# Fitting an antibody to a ThiS family protein

The starting design is an antibody Fv that sits across a helix, strands and loops of an archaeal ThiS family protein.

The target sequence: MEIKVHYDFTQQELTGEMDIVELLEGSKLKELLQLIDAKIVKAGEDKNIDTTYKTTLVSGQLNGCVVFINGAAPEKLLEQELHDGDNIEFVYGFCGG

The starting design: VH: EVQLVQSGAEVKKPGESLKISCKGSGYDILFANVGWVRQMPGKGLEWMGIILLYLKDTRYSPSFQGQVTISADKSITTAYLQWSSLKASDTAMYYCARFSFRRGEKRFHWGQGTLVTVSS VL: DIVMTQTPLSSPVTLGQPASISCRSSQSLLDSDGINVRYWLQQRPGQPPRLLIYEISKLDSGVPDRFSGSGAGTDFTLKISRVEAEDVGVYYCMQKDLKHTTFGGGTKVEIK

Predicted starting complex, target first:
């Protein structure tokens, strides 16, 4: 399944404004965030940019990040199941800080 | 360019174990799904399952659940297909494949195939 | 479960003549954006499959324009306007949805 991700402005120098992320069916928000953070860290390493305050998770928990799924906060937080075509937004506030 | 390179042909006896590999090249393959496809001699293509290399998350076709193991080593961008005990009916060509057709972005790659012959 | 039914199973064709291959899915196949997730593959003898057509009618890079695709709903068709010797092989329709990748049974195109 494919998830549409709209990044916060603080992440965009590494990610651009939007991305499409591939996951297996039945994946949850936590799997998406783990994959996103891996892509952010990789991009930061390639560009020699510190990613400490750009990732979405710290020790498996949201790092002060505000996340919306199709315009709504996830009721089950990290356990929220995702569906093909879902729009994920990281809006207003710093992921990681 | 993305390429999928599979391990070489195998000749095995029933009851033996086997693990075949599919090595991807290209940075974006690490964050992508790789699938396995069986083609029995003279037959069509069958979807076996899929793995997301980075997370090692797997899904199996119901026909293959419990029959094979799909795994990955993300450090070398390699997916694996494994049997604990081969049967003569496992004789087939096995392909790994990467494809996404959404948004006009073509990520369609097949490995060259691995022929597995299980002779009794 | 989605079933993909291809016809014919074999298509012997004289060089330079047209060939037509049909595929029917058990249900309509659109993703969540309304995009068609139907494809045609070619497998030449001794080779892995390759993509010919994606999204029903779009030719992959390097595919000759004698190949065309069409369809709507559950029915879609691959046509070869003038069959050449290099077109010998097995053609598969394919779909990729959220849970499954499904192939048609294949159609063998051969020169008679």
């Amino acid at each position: 399944m494919e998830i549409k991700v709209h990044y916060d402005f603080t992440q965009q120098e590494l990610t651009g404004e939007m991305d499409i992320v591939e996951l297996l069916e039945g994946s949850k928000l936590k799997e998406l965030l783990q994959l996103i953070d891996a892509k952010i860290v990789k991009a930061g390493e390639d560009k020699n940019i510190d990613t400490t305050y750009k990732t979405t998770l710290v020790s498996g928990q949201l790092n002060g990040c505000v996340v919306f799924i199709n315009g709504a906060a996830p009721e089950k937080l990290l356990e929220q199941e995702l569906h093909d075509g879902d729009n994920i937004e990281f809006v207003y506030g710093f992921c990681g800080g | 360019e993305v390429q999928l390179v599979q391990s070489g042909a195998e000749v095995k006896k029933p009851g033996e174990s086997l693990k075949i590999s599919c090595k991807g090249s290209g940075y974006d393959i690490l964050f992508a799904n790789v699938g396995w496809v069986r083609q029995m001699p003279g037959k069509g293509l069958e979807w076996m399952g899929i793995i997301l290399l980075y997370l090692k998350d797997t899904r199996y076709s119901p026909s293959f659940q419990g029959q094979v193991t799909i795994s990955a080593d993300k450090s070398i961008t390699t997916a694996y297909l494994q049997w604990s005990s081969l049967k003569a009916s496992d004789t087939a060509m096995y392909y790994c494949a990467r494809f996404s057709f959404r948004r006009g972005e073509k990520r369609f790659h097949w490995g060259q195939g691995t022929l597995v012959t299980v002779s009794s | 479960d989605i079933v993909m039914t291809q016809t014919p199973l074999s298509s012997p064709v004289t060089l330079g003549q047209p060939a037509s291959i049909s595929c029917r899915s058990s249900q309509s196949l659109l993703d969540s954006d309304g995009i068609n997730v139907r494809y045609w593959l070619q497998q030449r003898p001794g080779q892995p499959p390759r993509l010919l057509i994606y999204e029903i009618s779009k030719l992959d890079s390097g595919v000759p324009d004698r190949f065309s695709g069409s369809g709507a709903g559950t029915d879609f068709t691959l046509k070869i306007s003038r069959v050449e010797a290099e077109d010998v092989g097995v053609y598969y329709c394919m779909q990729k949805d959220l849970k499954h990748t499904t192939f048609g049974g294949g159609t063998k195109v051969e020169i008679k």

Antibody residues are marked HC (heavy chain) or LC (light chain) and numbered sequentially along each chain; unmarked residues belong to the target. HC Phe31 and HC Tyr54 rest against the helix at Leu35 and Ala38, while HC Arg98 forms a salt bridge with Glu22 on a strand. LC Ser32 hydrogen-bonds to Asp84, and LC Asp33 pairs with Lys4.

Nothing here is measured in a lab: structures and outcomes alike are computed predictions. Each candidate is compared with the parent sequence, the best design so far.

## Around Leu24 and along the helix

Do HC Asn33 to Leu and LC Leu98 to Ser leave binding unchanged? No, predicted binding goes up. HC Leu33 settles against Glu22 and Leu24, which the asparagine only grazes. LC Ser98 keeps the Asp84 contact, reaches Met1 and hydrogen-bonds to Glu25. Either could account for the gain, and both enter the parent sequence.

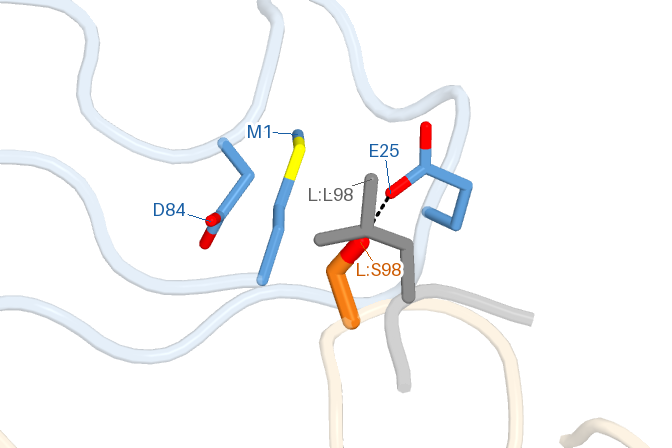
LC Leu98 to Ser, with the old side chain gray, the new one orange, and target Met1, Glu25 and Asp84 blue. Only one of the repeated predictions is pictured each time, with dashes for its possible hydrogen bonds; only those that persist from model to model count as bonds in the text.

How does a candidate with HC Asp28 to Ser and HC Phe31 to Val compare? It is predicted to bind far more weakly. HC position 28 makes no lasting contact either way. HC Val31 loses the ring's hold on Leu35, Ala38 and Lys39, probably because valine is too short.

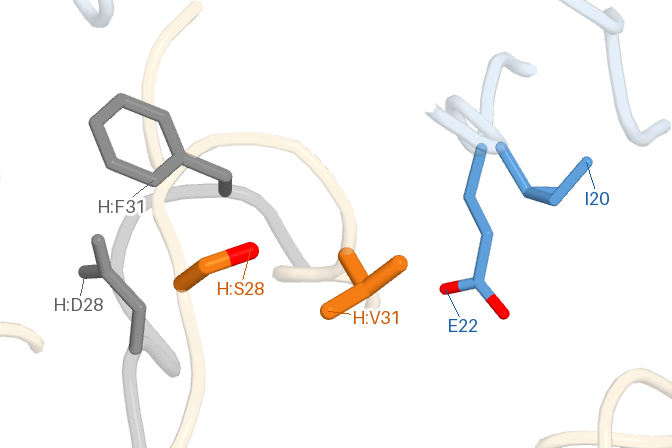
HC Phe31 to Val and HC Asp28 to Ser, with the old binder overlaid on the new pose and target Ile20 and Glu22 drawn.

Is binding impaired by HC Asp28 to Leu and HC Leu55 to Ile? Yes, it is predicted to suffer. HC position 28 stays off the target, HC Ile55 still touches Glu31, and HC Arg102 gains a salt bridge to Asp19. These contacts do not explain the decline.

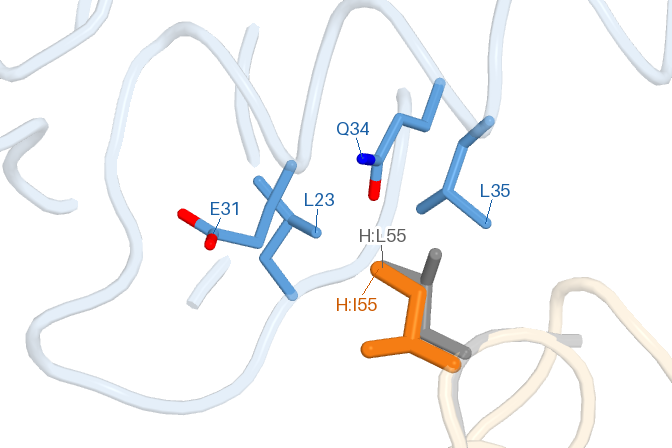
HC Leu55 to Ile beside target Leu23, Glu31, Gln34 and Leu35.

## The light chain and Asp84

With HC Arg103 to Val and LC Ser32 to Tyr, would binding get stronger? No, it is expected to weaken. The valine keeps Ile20 but leaves Lys4, and the tyrosine lies against Asp84 and Gly85 without serine's hydrogen bonds. HC Ser100 also loses its bond to Glu22, so missing polar contacts may be the cost.

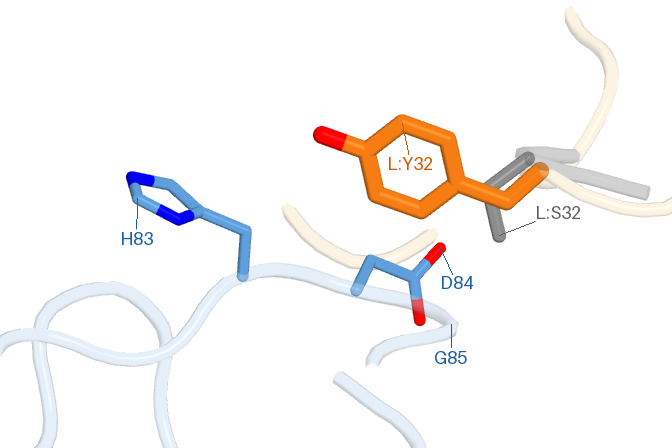
LC Ser32 to Tyr beside target His83, Asp84 and Gly85.

Do LC Asp31 to His and LC Ser32 to Asn leave binding unchanged? No, computed binding goes down. The histidine adds a hydrogen bond to Asp84, and the asparagine bonds there as serine does. However, serine's snug fit against Asp84 disappears and HC Leu52 leaves Leu23, which may outweigh the new bond.

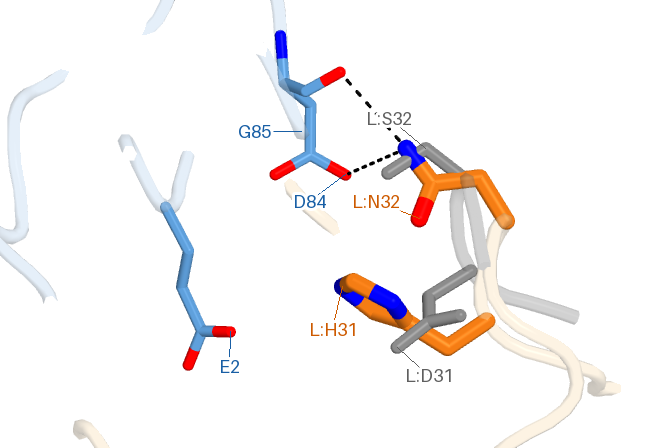
LC Ser32 to Asn and LC Asp31 to His beside target Glu2, Asp84 and Gly85.

How does a candidate with LC Val37 to Arg and LC Ser98 to Pro fare? Its modelled binding is weaker. Neither new residue holds on to the target, so serine's contacts with Met1, Glu25 and Asp84 vanish. LC Ser32 and LC Asp33 lose their polar links too, suggesting a wider disturbance of the light chain.

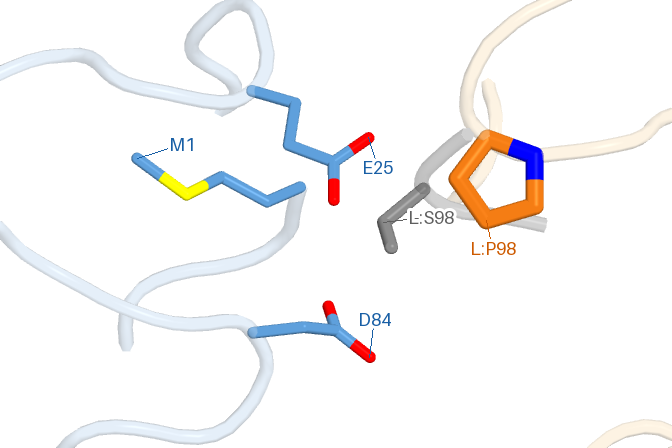
LC Ser98 to Pro with target Met1, Glu25 and Asp84.

## The helix face and the acidic strands

Is binding impaired by HC Tyr54 to Trp and LC Asp60 to Phe? Not at all; predicted binding is enhanced. The tryptophan covers Leu35 and Ala38 as tyrosine does, LC position 60 stays clear of the target, and HC Arg103 gains a backbone hydrogen bond to Glu2. A broader ring plausibly suits the nonpolar patch, though its effect is not isolated. Both substitutions join the parent sequence.

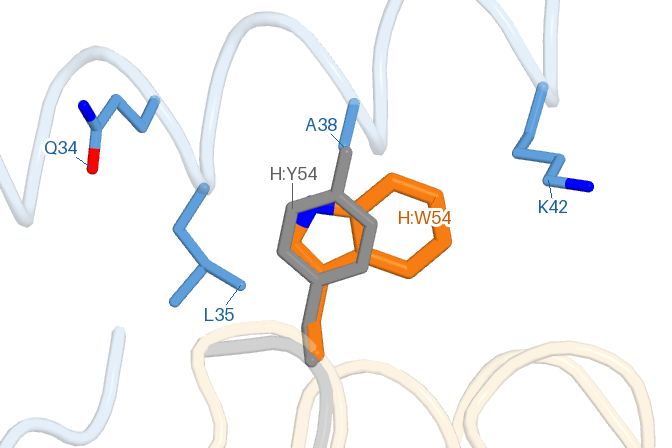
HC Tyr54 to Trp beside target Gln34, Leu35, Ala38 and Lys42.

Would LC Asp31 to Gly and LC Val37 to Arg strengthen binding? No, it is predicted to weaken sharply. Glycine removes a negative charge near Asp84, and the arginine pairs with Glu2. But HC Arg98 loses Glu22 to LC Lys96, and HC Leu52 leaves Leu23. The new pairings apparently fail to replace the old arrangement.

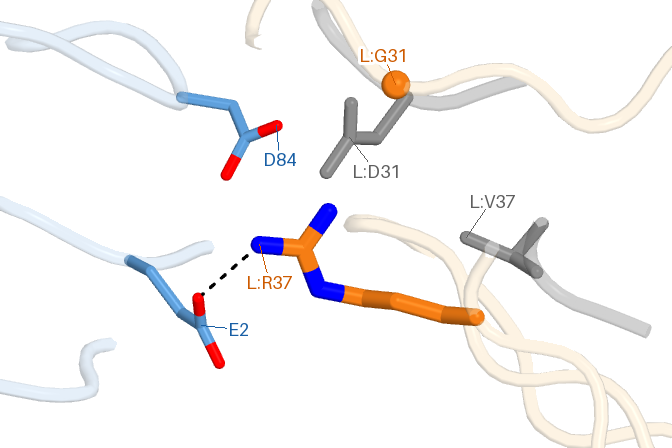
LC Asp31 to Gly and LC Val37 to Arg with target Glu2 and Asp84.

Do HC Phe99 to Lys and LC Lys99 to Asn leave binding unchanged? No, computed binding falls steeply. Where phenylalanine only brushes Glu22, HC Lys99 bridges to Glu2 and Glu22, and LC Asn99 adds a bond to the Glu25 backbone. Yet HC Arg98 loses Glu22 and HC Arg102 loses Asp84, perhaps because the lysine crowds an already positive loop.

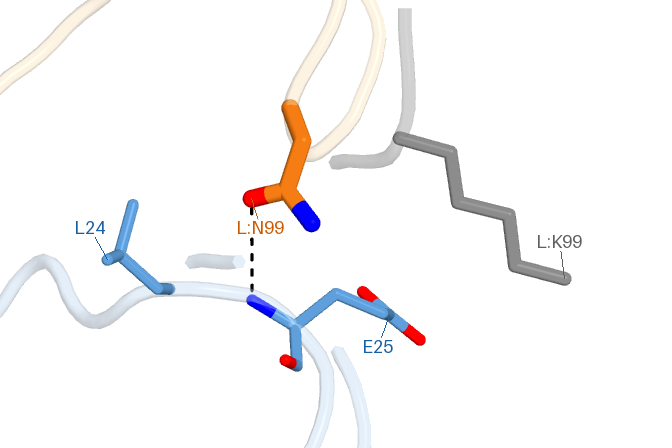
LC Lys99 to Asn beside target Leu24 and Glu25.

How do LC Val37 to Arg and LC Ser98 to Pro fare in the updated parent sequence? This candidate is predicted to bind far more weakly. The arginine now reaches Glu2, and proline keeps Met1 and Asp84 without bonding to Glu25. HC Arg102 loses its Asp84 bridge and HC Arg103 its backbone bond to Glu2, possibly through competition from the added arginine.

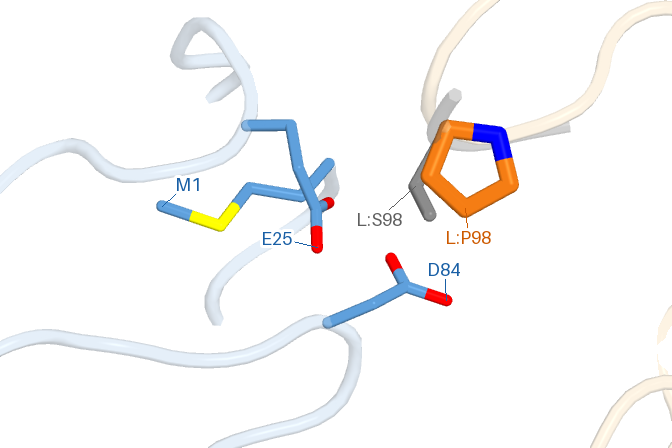
LC Ser98 to Pro beside target Met1, Glu25 and Asp84.

Is binding impaired by HC Phe99 to Lys with LC Ser98 to Pro? Yes, severely, according to the prediction. Proline retains only Asp84. The lysine again takes up Glu2 and Glu22 while HC Arg98 loses its bridge, consistent with the two competing for one acid.

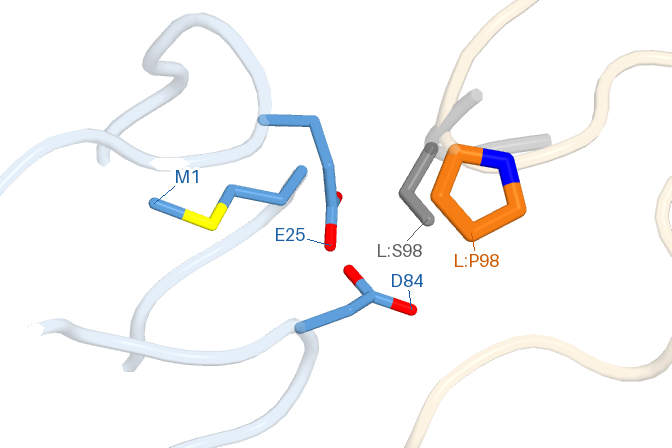
LC Ser98 to Pro shown with target Met1, Glu25 and Asp84.

## The heavy chain loops, from Leu23 to Glu2

Would HC Leu52 to Ile and HC Arg103 to Tyr make binding stronger? No, it is expected to weaken. Isoleucine preserves the contacts with Leu23 and Leu35. Tyrosine lies against Glu2, Lys4 and Ile20 but lacks arginine's salt bridges to Glu2 and Asp84, the likelier source of the loss.

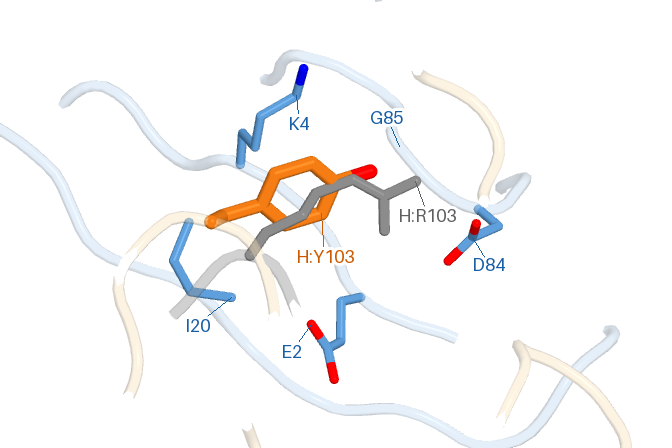
HC Arg103 to Tyr with target Glu2, Lys4, Ile20, Asp84 and Gly85.

Do HC Leu52 to Tyr and LC Lys99 to Asn leave binding unchanged? No, predicted binding drops a long way. Both keep their packing and add hydrogen bonds to the target backbone, at Glu22 and Glu25 respectively. The HC Arg98 salt bridge breaks, however, perhaps because the bulky ring shifts the fit.

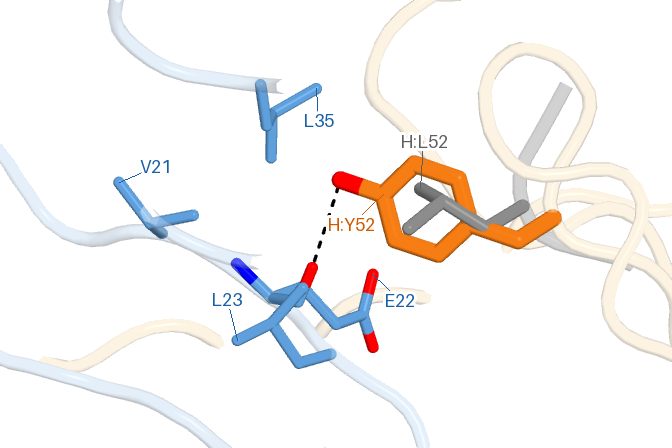
HC Leu52 to Tyr beside target Val21, Glu22, Leu23 and Leu35.

How does a candidate with HC Phe31 to Tyr and HC Arg102 to Asp compare? Its computed binding is weaker. Tyrosine stays on the helix but misses Lys42. Aspartate gives up arginine's bridges to Glu2 and Asp84, as expected of an acid facing acids, and HC Arg98 also lets go of Glu22.

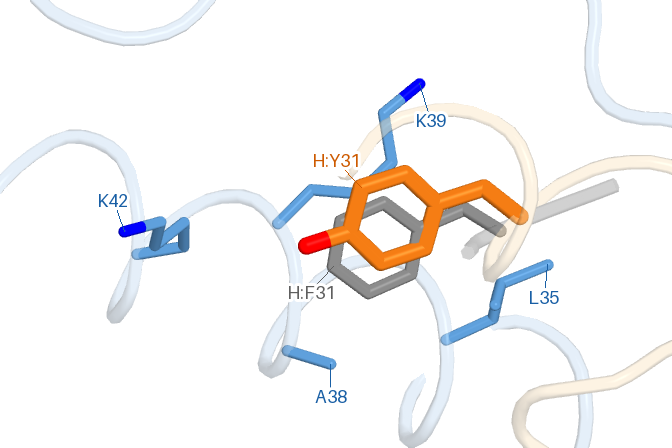
HC Phe31 to Tyr with target Leu35, Ala38, Lys39 and Lys42.

Is binding impaired by HC Asp57 to Ile and HC Phe99 to Lys? Yes, the predicted loss is large. Isoleucine touches Leu24 just as aspartate does, while the lysine once more pairs with Glu2 and Glu22 and HC Arg98 loses its partner. That recurring pattern implicates the lysine, though it is never tested alone.

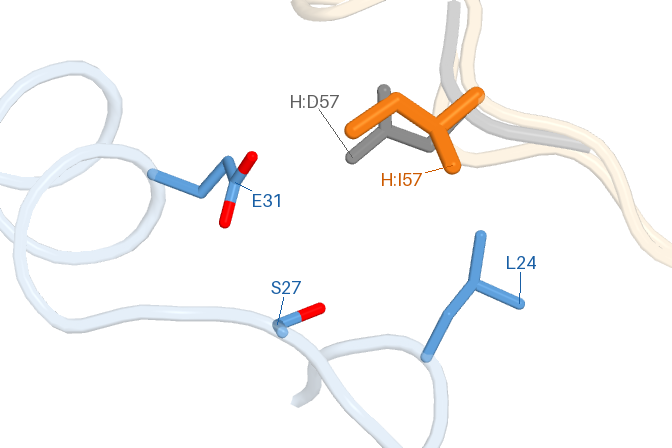
HC Asp57 to Ile beside target Leu24, Ser27 and Glu31.

Would HC Leu52 to Gln and LC Ser98 to Gly strengthen binding? No, predicted binding stays about the same, and the parent sequence is kept. Glutamine holds Leu23 and Leu35 and bonds to the Glu22 backbone, while glycine merely skims Glu25. Either a gain offsets a loss, or serine's contacts matter little.

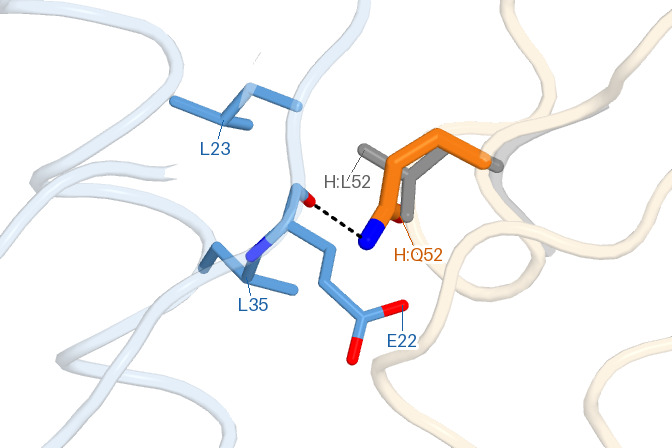
HC Leu52 to Gln beside target Glu22, Leu23 and Leu35.

Do HC Arg103 to Asn and LC Asp33 to Tyr leave binding unchanged? No, modelled binding goes down. Asparagine loses arginine's hold on Glu2, Ile20 and Asp84. Tyrosine trades the Lys4 salt bridge for bonds to the Glu2 and Lys4 backbone and contact with Gly85. With the HC Arg98 bridge also gone, lost charge pairs are a plausible cause.

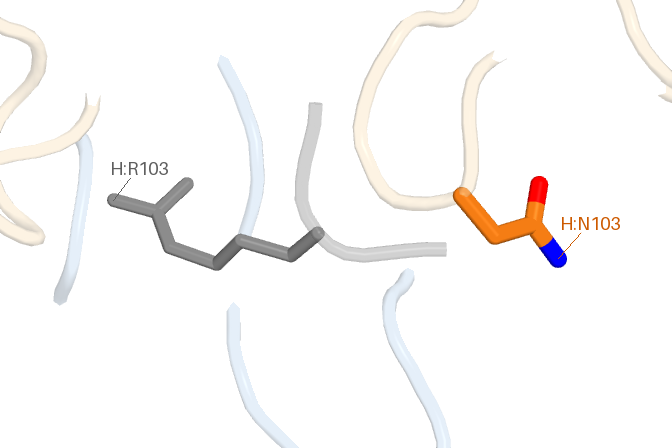
HC Arg103 to Asn, with the old binder overlaid on the new pose and no target residue near enough to draw.

## The whole interface

The best design carries HC Asn33 to Leu, HC Tyr54 to Trp, LC Asp60 to Phe and LC Leu98 to Ser. It is predicted to bind far better than the starting design, with moderate confidence in the modelled interface.

Its sequence: VH: EVQLVQSGAEVKKPGESLKISCKGSGYDILFALVGWVRQMPGKGLEWMGIILLWLKDTRYSPSFQGQVTISADKSITTAYLQWSSLKASDTAMYYCARFSFRRGEKRFHWGQGTLVTVSS VL: DIVMTQTPLSSPVTLGQPASISCRSSQSLLDSDGINVRYWLQQRPGQPPRLLIYEISKLFSGVPDRFSGSGAGTDFTLKISRVEAEDVGVYYCMQKDSKHTTFGGGTKVEIK

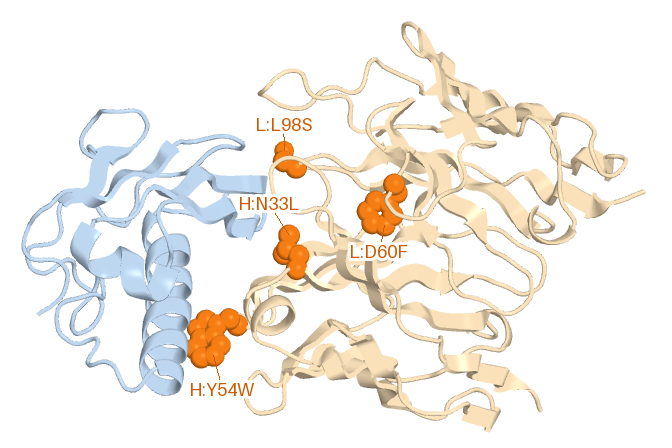
The final complex, with the target pale blue, the binder pale orange and the substituted side chains as orange spheres.

The predictions favor large aromatics at HC positions 31 and 54 against the helix, and leucine at HC position 33 against Glu22 and Leu24. HC position 52 appears to suit a medium-sized side chain spanning Leu23 and Leu35. On the acidic surface, they favor HC Arg98 paired with Glu22, and HC Arg102 and HC Arg103 paired with Glu2 and Asp84. Small residues at LC positions 32 and 98, with LC Asp33 facing Lys4, complete the fit.

Because the substitutions come in pairs, individual effects remain inferences. Still, the predictions argue against shrinking HC Phe31, replacing those arginines, or putting proline at LC position 98. They also disfavor extra positive charge at HC position 99 or LC position 37, where new salt bridges repeatedly come with the loss of existing ones.